Scientist: The target is a rubrerythrin diiron-binding domain-containing protein from unclassified Bacteroidota.

Target sequence: MIYNASDIILTALRIEKNGFNFYNHAQKKIEEVNIKNLLIELAKEEQRHADYFQTIEAELKKKQIISYEFDTEIIINYLADSHVFNKENMGEKLGNSINNAKEALDIALTFEKDTISFFTELGHNLEGEARNVINKIIDEERNHIKKIVLMKKELNL

Starting binder: MMTEEEKERRKEVIEIAEKLVDMMENTDDPKEKDDLHIAMSILLGMNGGDPEMHELLMEAIDIMAEQ

Colleague: All structures here are computed rather than measured, and changes in binding reflect how a prediction model scores each variant's interface.

Scientist: What happens with D35L, G49I and I61L in the binder?

Colleague: The variant ranks far lower and cannot be placed reliably on the target. In the starting design, our template, Asp35 on helix 2 hydrogen-bonds to the backbone of target Glu127, which leucine's side chain cannot do. Loop residue Gly49 grazes target Tyr52, and Ile61 on helix 3 meets target Glu59, Lys63 and Ile65. Any of the replacements could be responsible.

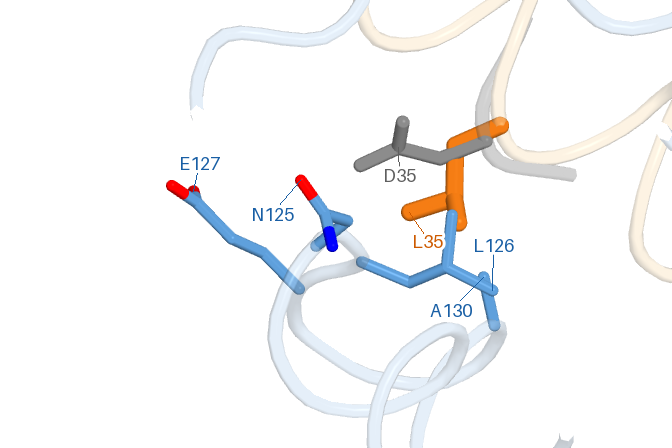
D35L overlaid on the template's pose near target Leu126 and Glu127, with the old side chain gray, the new orange and target residues blue. In every panel, a dashed line is a polar contact in that particular model; the text goes by what most predictions agree on, which may be fewer bonds.

Scientist: And I42W with M46H, on helix 2?

Colleague: Predicted binding is much worse, with no dependable pose. Binder Ile42 and Met46 both nestle against target Phe53, Phe119 and Ile137. Bulky tryptophan may crowd this hydrophobic patch, and polar histidine may suit it poorly.

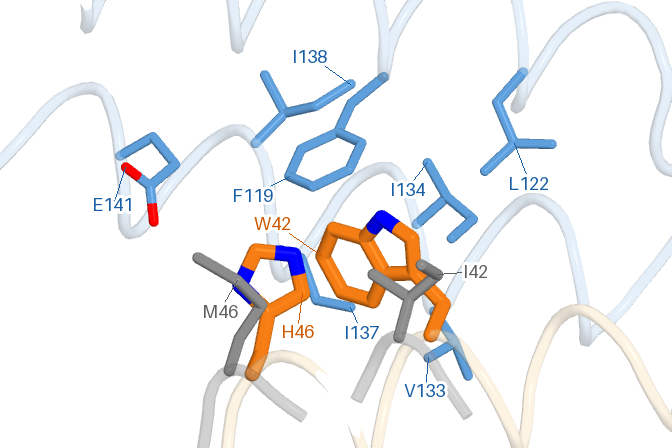
I42W and M46H overlaid on the template's pose near target Phe119, Ile134 and Ile137.

Scientist: How about K19E and A39I?

Colleague: They give a far poorer predicted binder, whose position is uncertain. Lys19 on helix 1 forms a salt bridge with target Glu129, which glutamate would repel. Ala39 on helix 2 lies against target Ala130 and Val133, perhaps leaving little room for isoleucine.

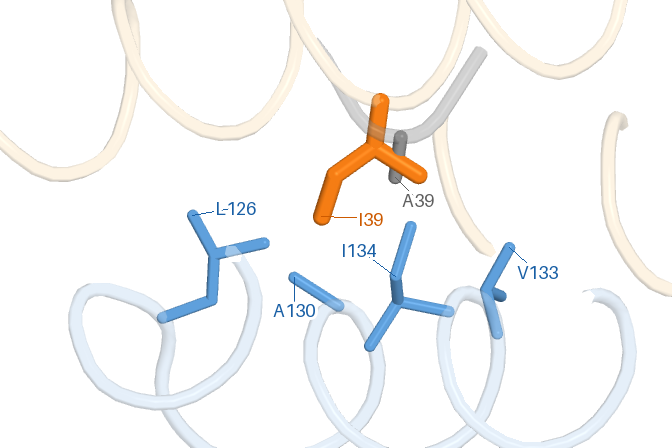
A39I beside target Ala130 and Val133.

Scientist: What do K31Q and M64V do?

Colleague: The modelled interface deteriorates sharply, leaving no trustworthy pose. Lys31 on helix 2 rests on target Tyr68, and Met64 on helix 3 on target Ile65. These contacts do not readily explain so large a loss.

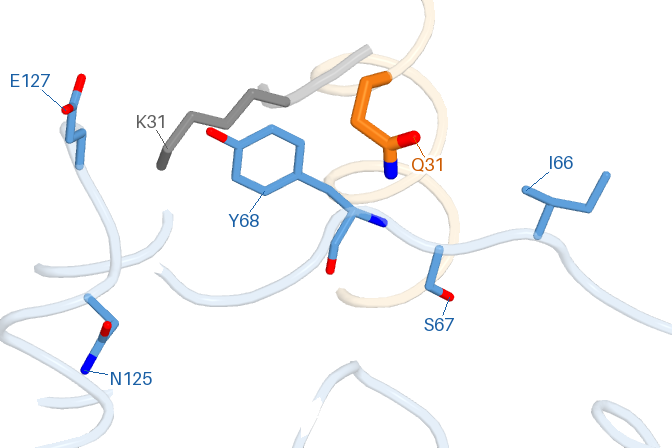
K31Q overlaid on the template's pose near target Tyr68 and Asn125.

Scientist: Take R9A and M23H, on helix 1.

Colleague: That variant is inferior by the score. Binder Arg9 pairs with target Glu140, whereas alanine makes no lasting contact. His23 still touches target Glu129 as methionine does, so the missing salt bridge is the likelier cause.

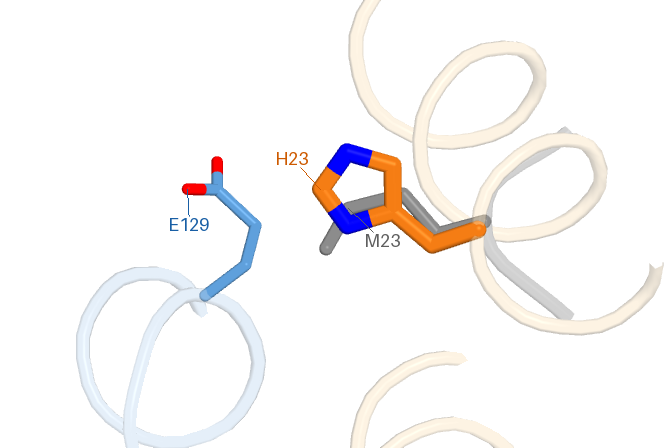
M23H beside target Glu129.

Scientist: What about I16T with M53Y?

Colleague: This is a better predicted binder and becomes the template. On helix 1, Ile16 leans on target Val133 and Lys136, while threonine only brushes Val133. On helix 3, Met53 has no steady partner, but Tyr53 makes a backbone hydrogen bond with target Tyr52, which binder Leu44 and His54 now also engage. Those gains may outweigh the lost packing, though neither replacement appears alone.

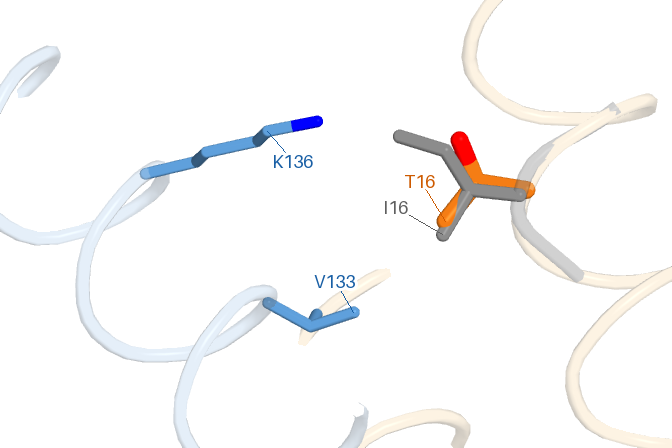
I16T beside target Val133 and Lys136.

Scientist: How do K19I, P30L and L57A fare?

Colleague: Much lower in rank, without a reliable placement. Isoleucine cannot keep binder Lys19's salt bridge to target Glu129. Pro30 on helix 2 touches target Tyr68, and Leu57 on helix 3 covers target Tyr52 and Ile56, which alanine would struggle to reach. Each could contribute.

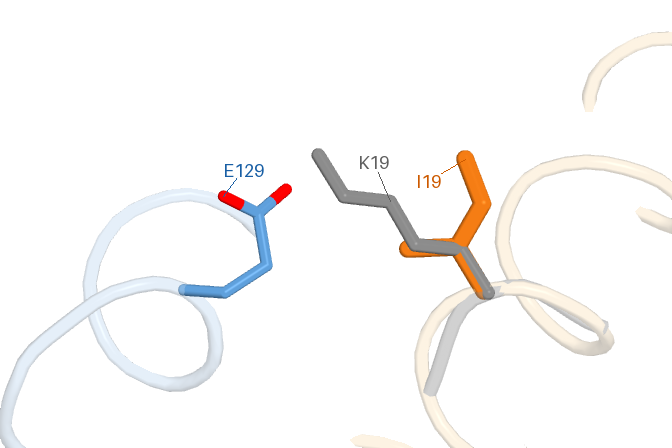
K19I overlaid on the template's pose near target Glu129.

Scientist: And K19E paired with G45Q?

Colleague: It is predicted to bind far worse, and its pose is unresolved. Besides reversing the charge facing target Glu129, it adds a side chain at Gly45 on helix 2, which skims target His49, Tyr52, Phe53 and Ile56. Glutamine may not fit there.

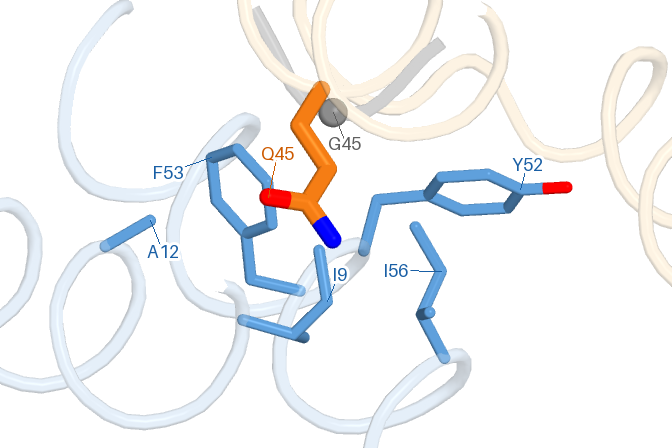
G45Q overlaid on the template's pose near target Tyr52, Phe53 and Ile56.

Scientist: What comes of L20T and I42V?

Colleague: The modelled interface deteriorates. Leu20 on helix 1 contacts target Glu129 and Val133, but threonine scarcely reaches Val133. Binder Val42 keeps target Phe119, Ile134 and Ile137 while trading Phe53 for Ala12. Smaller side chains probably fill these surfaces less well, despite some new packing nearby.

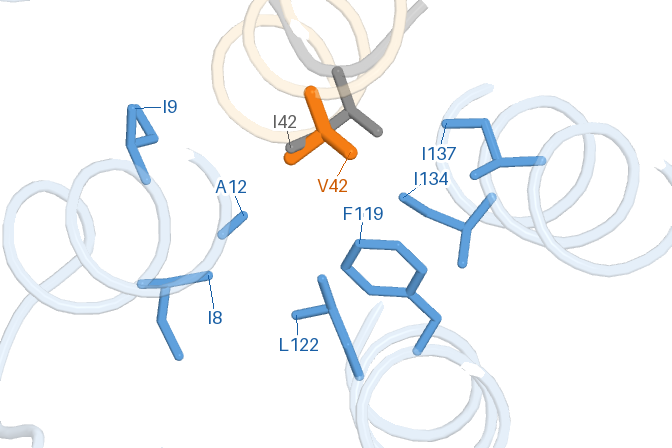
I42V among target Ala12, Phe119, Ile134 and Ile137.

Scientist: Consider R9Q with I61K.

Colleague: It ranks much lower. Binder Gln9 loses the salt bridge to target Glu140. Binder Lys61 gains one with target Glu59 but gives up isoleucine's contacts with Lys63 and Ile65, and binder Ile42 slips off target Phe53 and Ile137. The new charge pair apparently cannot repay those losses.

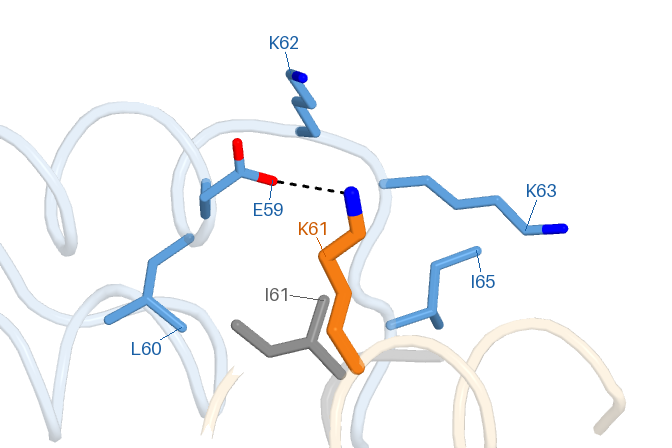
I61K near target Glu59, Lys63 and Ile65.

Scientist: What about H37D, M46I and N47H, all on helix 2?

Colleague: The result is greatly inferior by the score, with no credible pose. Binder His37 touches target Leu60, an unpromising neighbor for aspartate. Branched isoleucine may not follow flexible Met46 in among target Phe53, Phe119 and Ile137. Binder Asn47 has no steady contact to lose.

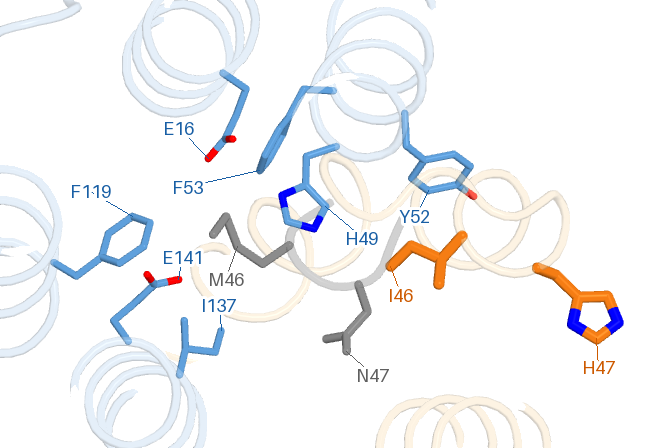
M46I and N47H overlaid on the template's pose near target His49, Phe53 and Phe119.

Scientist: And D35W, S41R and L43I, on the same helix?

Colleague: Predicted binding falls steeply, and the binder's placement is unclear. Tryptophan removes the carboxylate that bonds to target Glu127's backbone. Arginine puts a long, charged side chain where Ser41 faces target Ile9 and Ile56. Leu43, against target Val133, changes more subtly, but the effects cannot be separated.

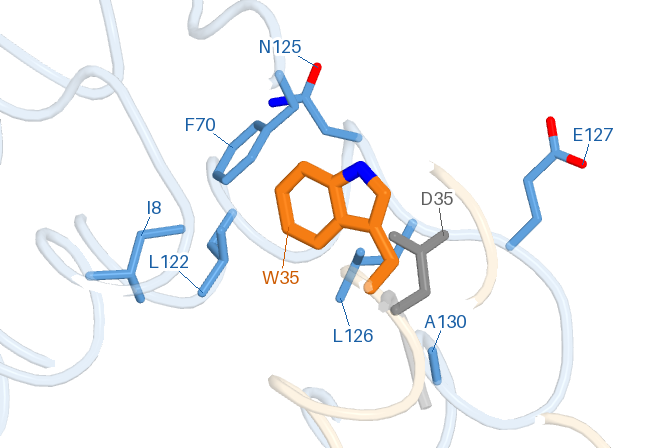
D35W near target Leu122, Leu126 and Glu127.

Scientist: How does the binder take D22S, M40T and S41L?

Colleague: The modelled interface improves, and all three enter the template. Positions 22 on helix 1 and 40 on helix 2 make no steady target contact before or after. Leu41 keeps serine's contacts with target Ile9 and Ile56 and adds Leu60, while binder Ile42 gains target Leu122. Fuller hydrophobic packing is a plausible reason, though S41L is not isolated.

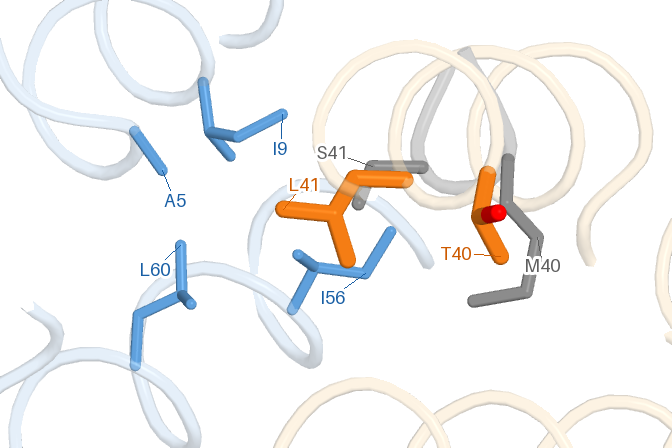
S41L and M40T, with target Ala5, Ile9, Ile56 and Leu60.

Scientist: What do D35N, N47L and L57W give?

Colleague: A much poorer predicted binder, despite added packing. Binder Leu47 reaches target Ile137 and Glu140, where asparagine only grazes His49, and binder Trp57 spreads from target Ile56 onto Tyr52 and Thr55. However, Asn35 loses the bond to target Glu127's backbone, and binder Lys31 loses its bond to target Asn125's backbone. Those links may matter more than the extra surface.

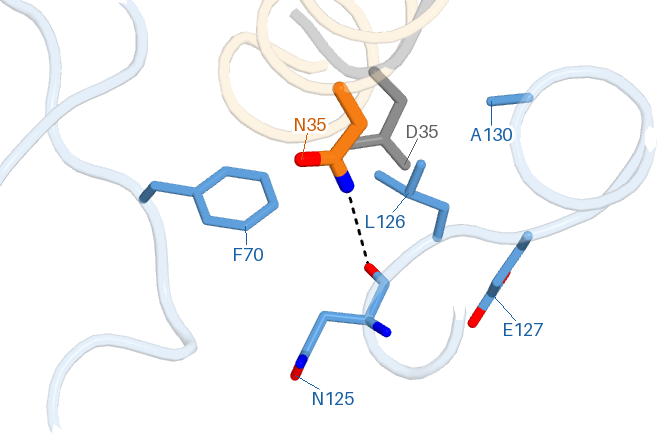
D35N beside target Asn125, Leu126 and Glu127.

Scientist: And D34N with L41H?

Colleague: This variant ranks lower. On helix 2, Asn34 leaves target Tyr68 for Ile2 and the backbone of Tyr3. Binder His41 retains target Ile9 and Leu60 but not Ile56, and binder Asp35's backbone link to target Glu127 disappears. Histidine is probably a poorer match than leucine for that nonpolar patch.

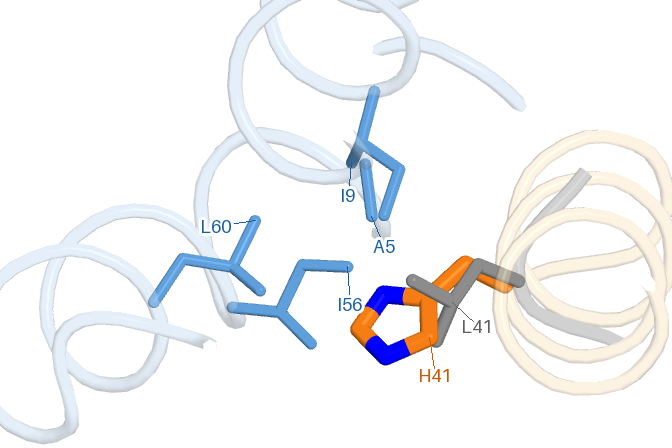
L41H among target Ile9, Ile56 and Leu60.

Scientist: What happens with A39M and L43A?

Colleague: The pair is predicted to bind far worse. Binder Met39 swaps alanine's partners, target Ala130 and Val133, for Leu122, Gly123, Leu126 and Ile134, and binder Ala43 also loses target Val133. Binder Lys31 and Asp35 both lose their bonds to the target backbone, suggesting that the redistributed bulk shifts helix 2.

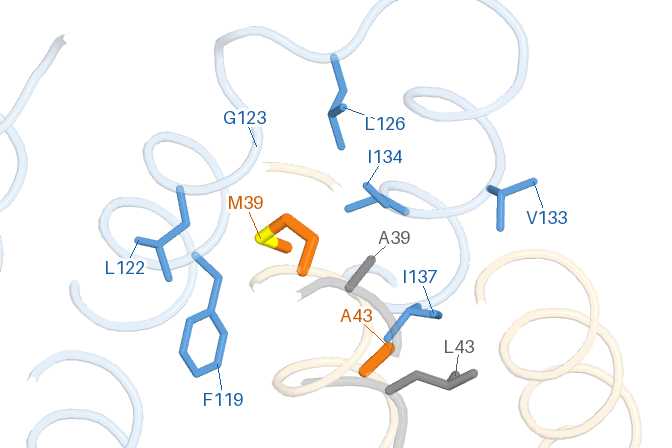
A39M and L43A near target Leu122, Leu126, Val133 and Ile134.

Scientist: How about H37F and G49P?

Colleague: That variant is superior by the score, and both replacements are kept. Binder Phe37 exchanges histidine's hydrogen bond to target Tyr68 for nonpolar contacts with Ala5, Leu60 and Ile65. In the loop, Pro49 settles against target Arg48 and Tyr52, and binder Asn47 and Gly48 gain backbone hydrogen bonds with Arg48. Better packing and a stiffer loop could both help.

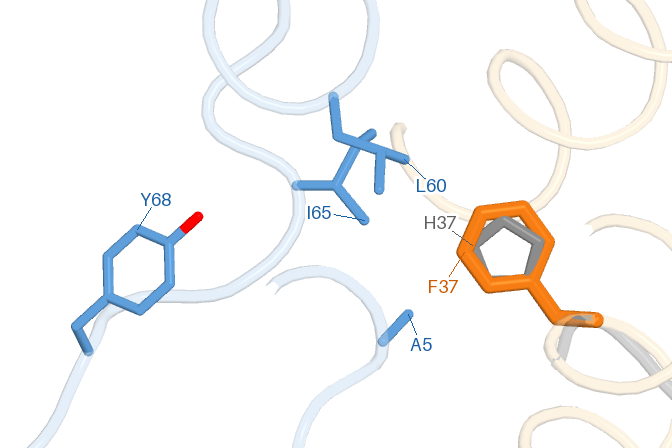
H37F near target Ala5, Leu60, Ile65 and Tyr68.

Scientist: Which design is best overall?

Colleague: That one, carrying I16T, D22S, H37F, M40T, S41L, G49P and M53Y. It ranks far higher than the start, and its interface is predicted with confidence.

Final binder: MMTEEEKERRKEVIETAEKLVSMMENTDDPKEKDDLFIATLILLGMNGPDPEYHELLMEAIDIMAEQ

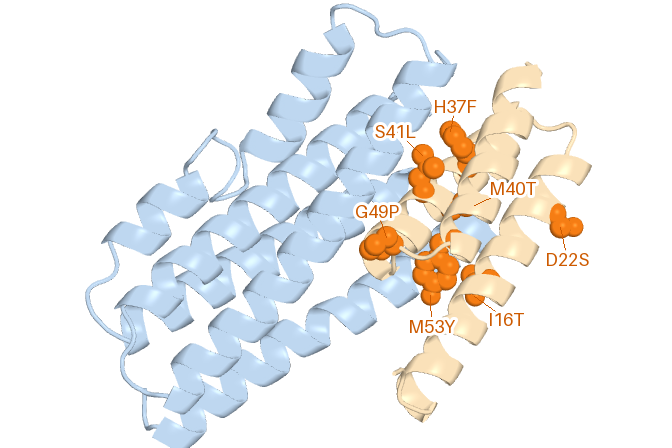
The final complex, with the target pale blue, the binder pale orange and side chains that differ from the start as orange spheres.

Scientist: So what does this target want from a binder?

Colleague: The predictions favor a hydrophobic face on helix 2. Binder Phe37, Ile38 and Leu41 cover the patch formed by target Ala5, Ile9, Leu60 and Leu122, while Ile42 and Met46 meet target Phe53 and Phe119. Positions 39 and 45 seem best left small. Binder Leu20 and Leu43 cover target Val133, Pro49 meets target Arg48 and Tyr52, and Leu57 and Ile61 pack against target Ile56 and Ile65.

Around this core, they favor positive side chains at binder positions 9 and 19, opposite target Glu140 and Glu129, and aspartate at 35 for the backbone of target Glu127. They argue against removing those polar links, putting charge on the hydrophobic face, or shrinking or enlarging Ile42. Because every variant combines replacements, each single-position preference remains an inference.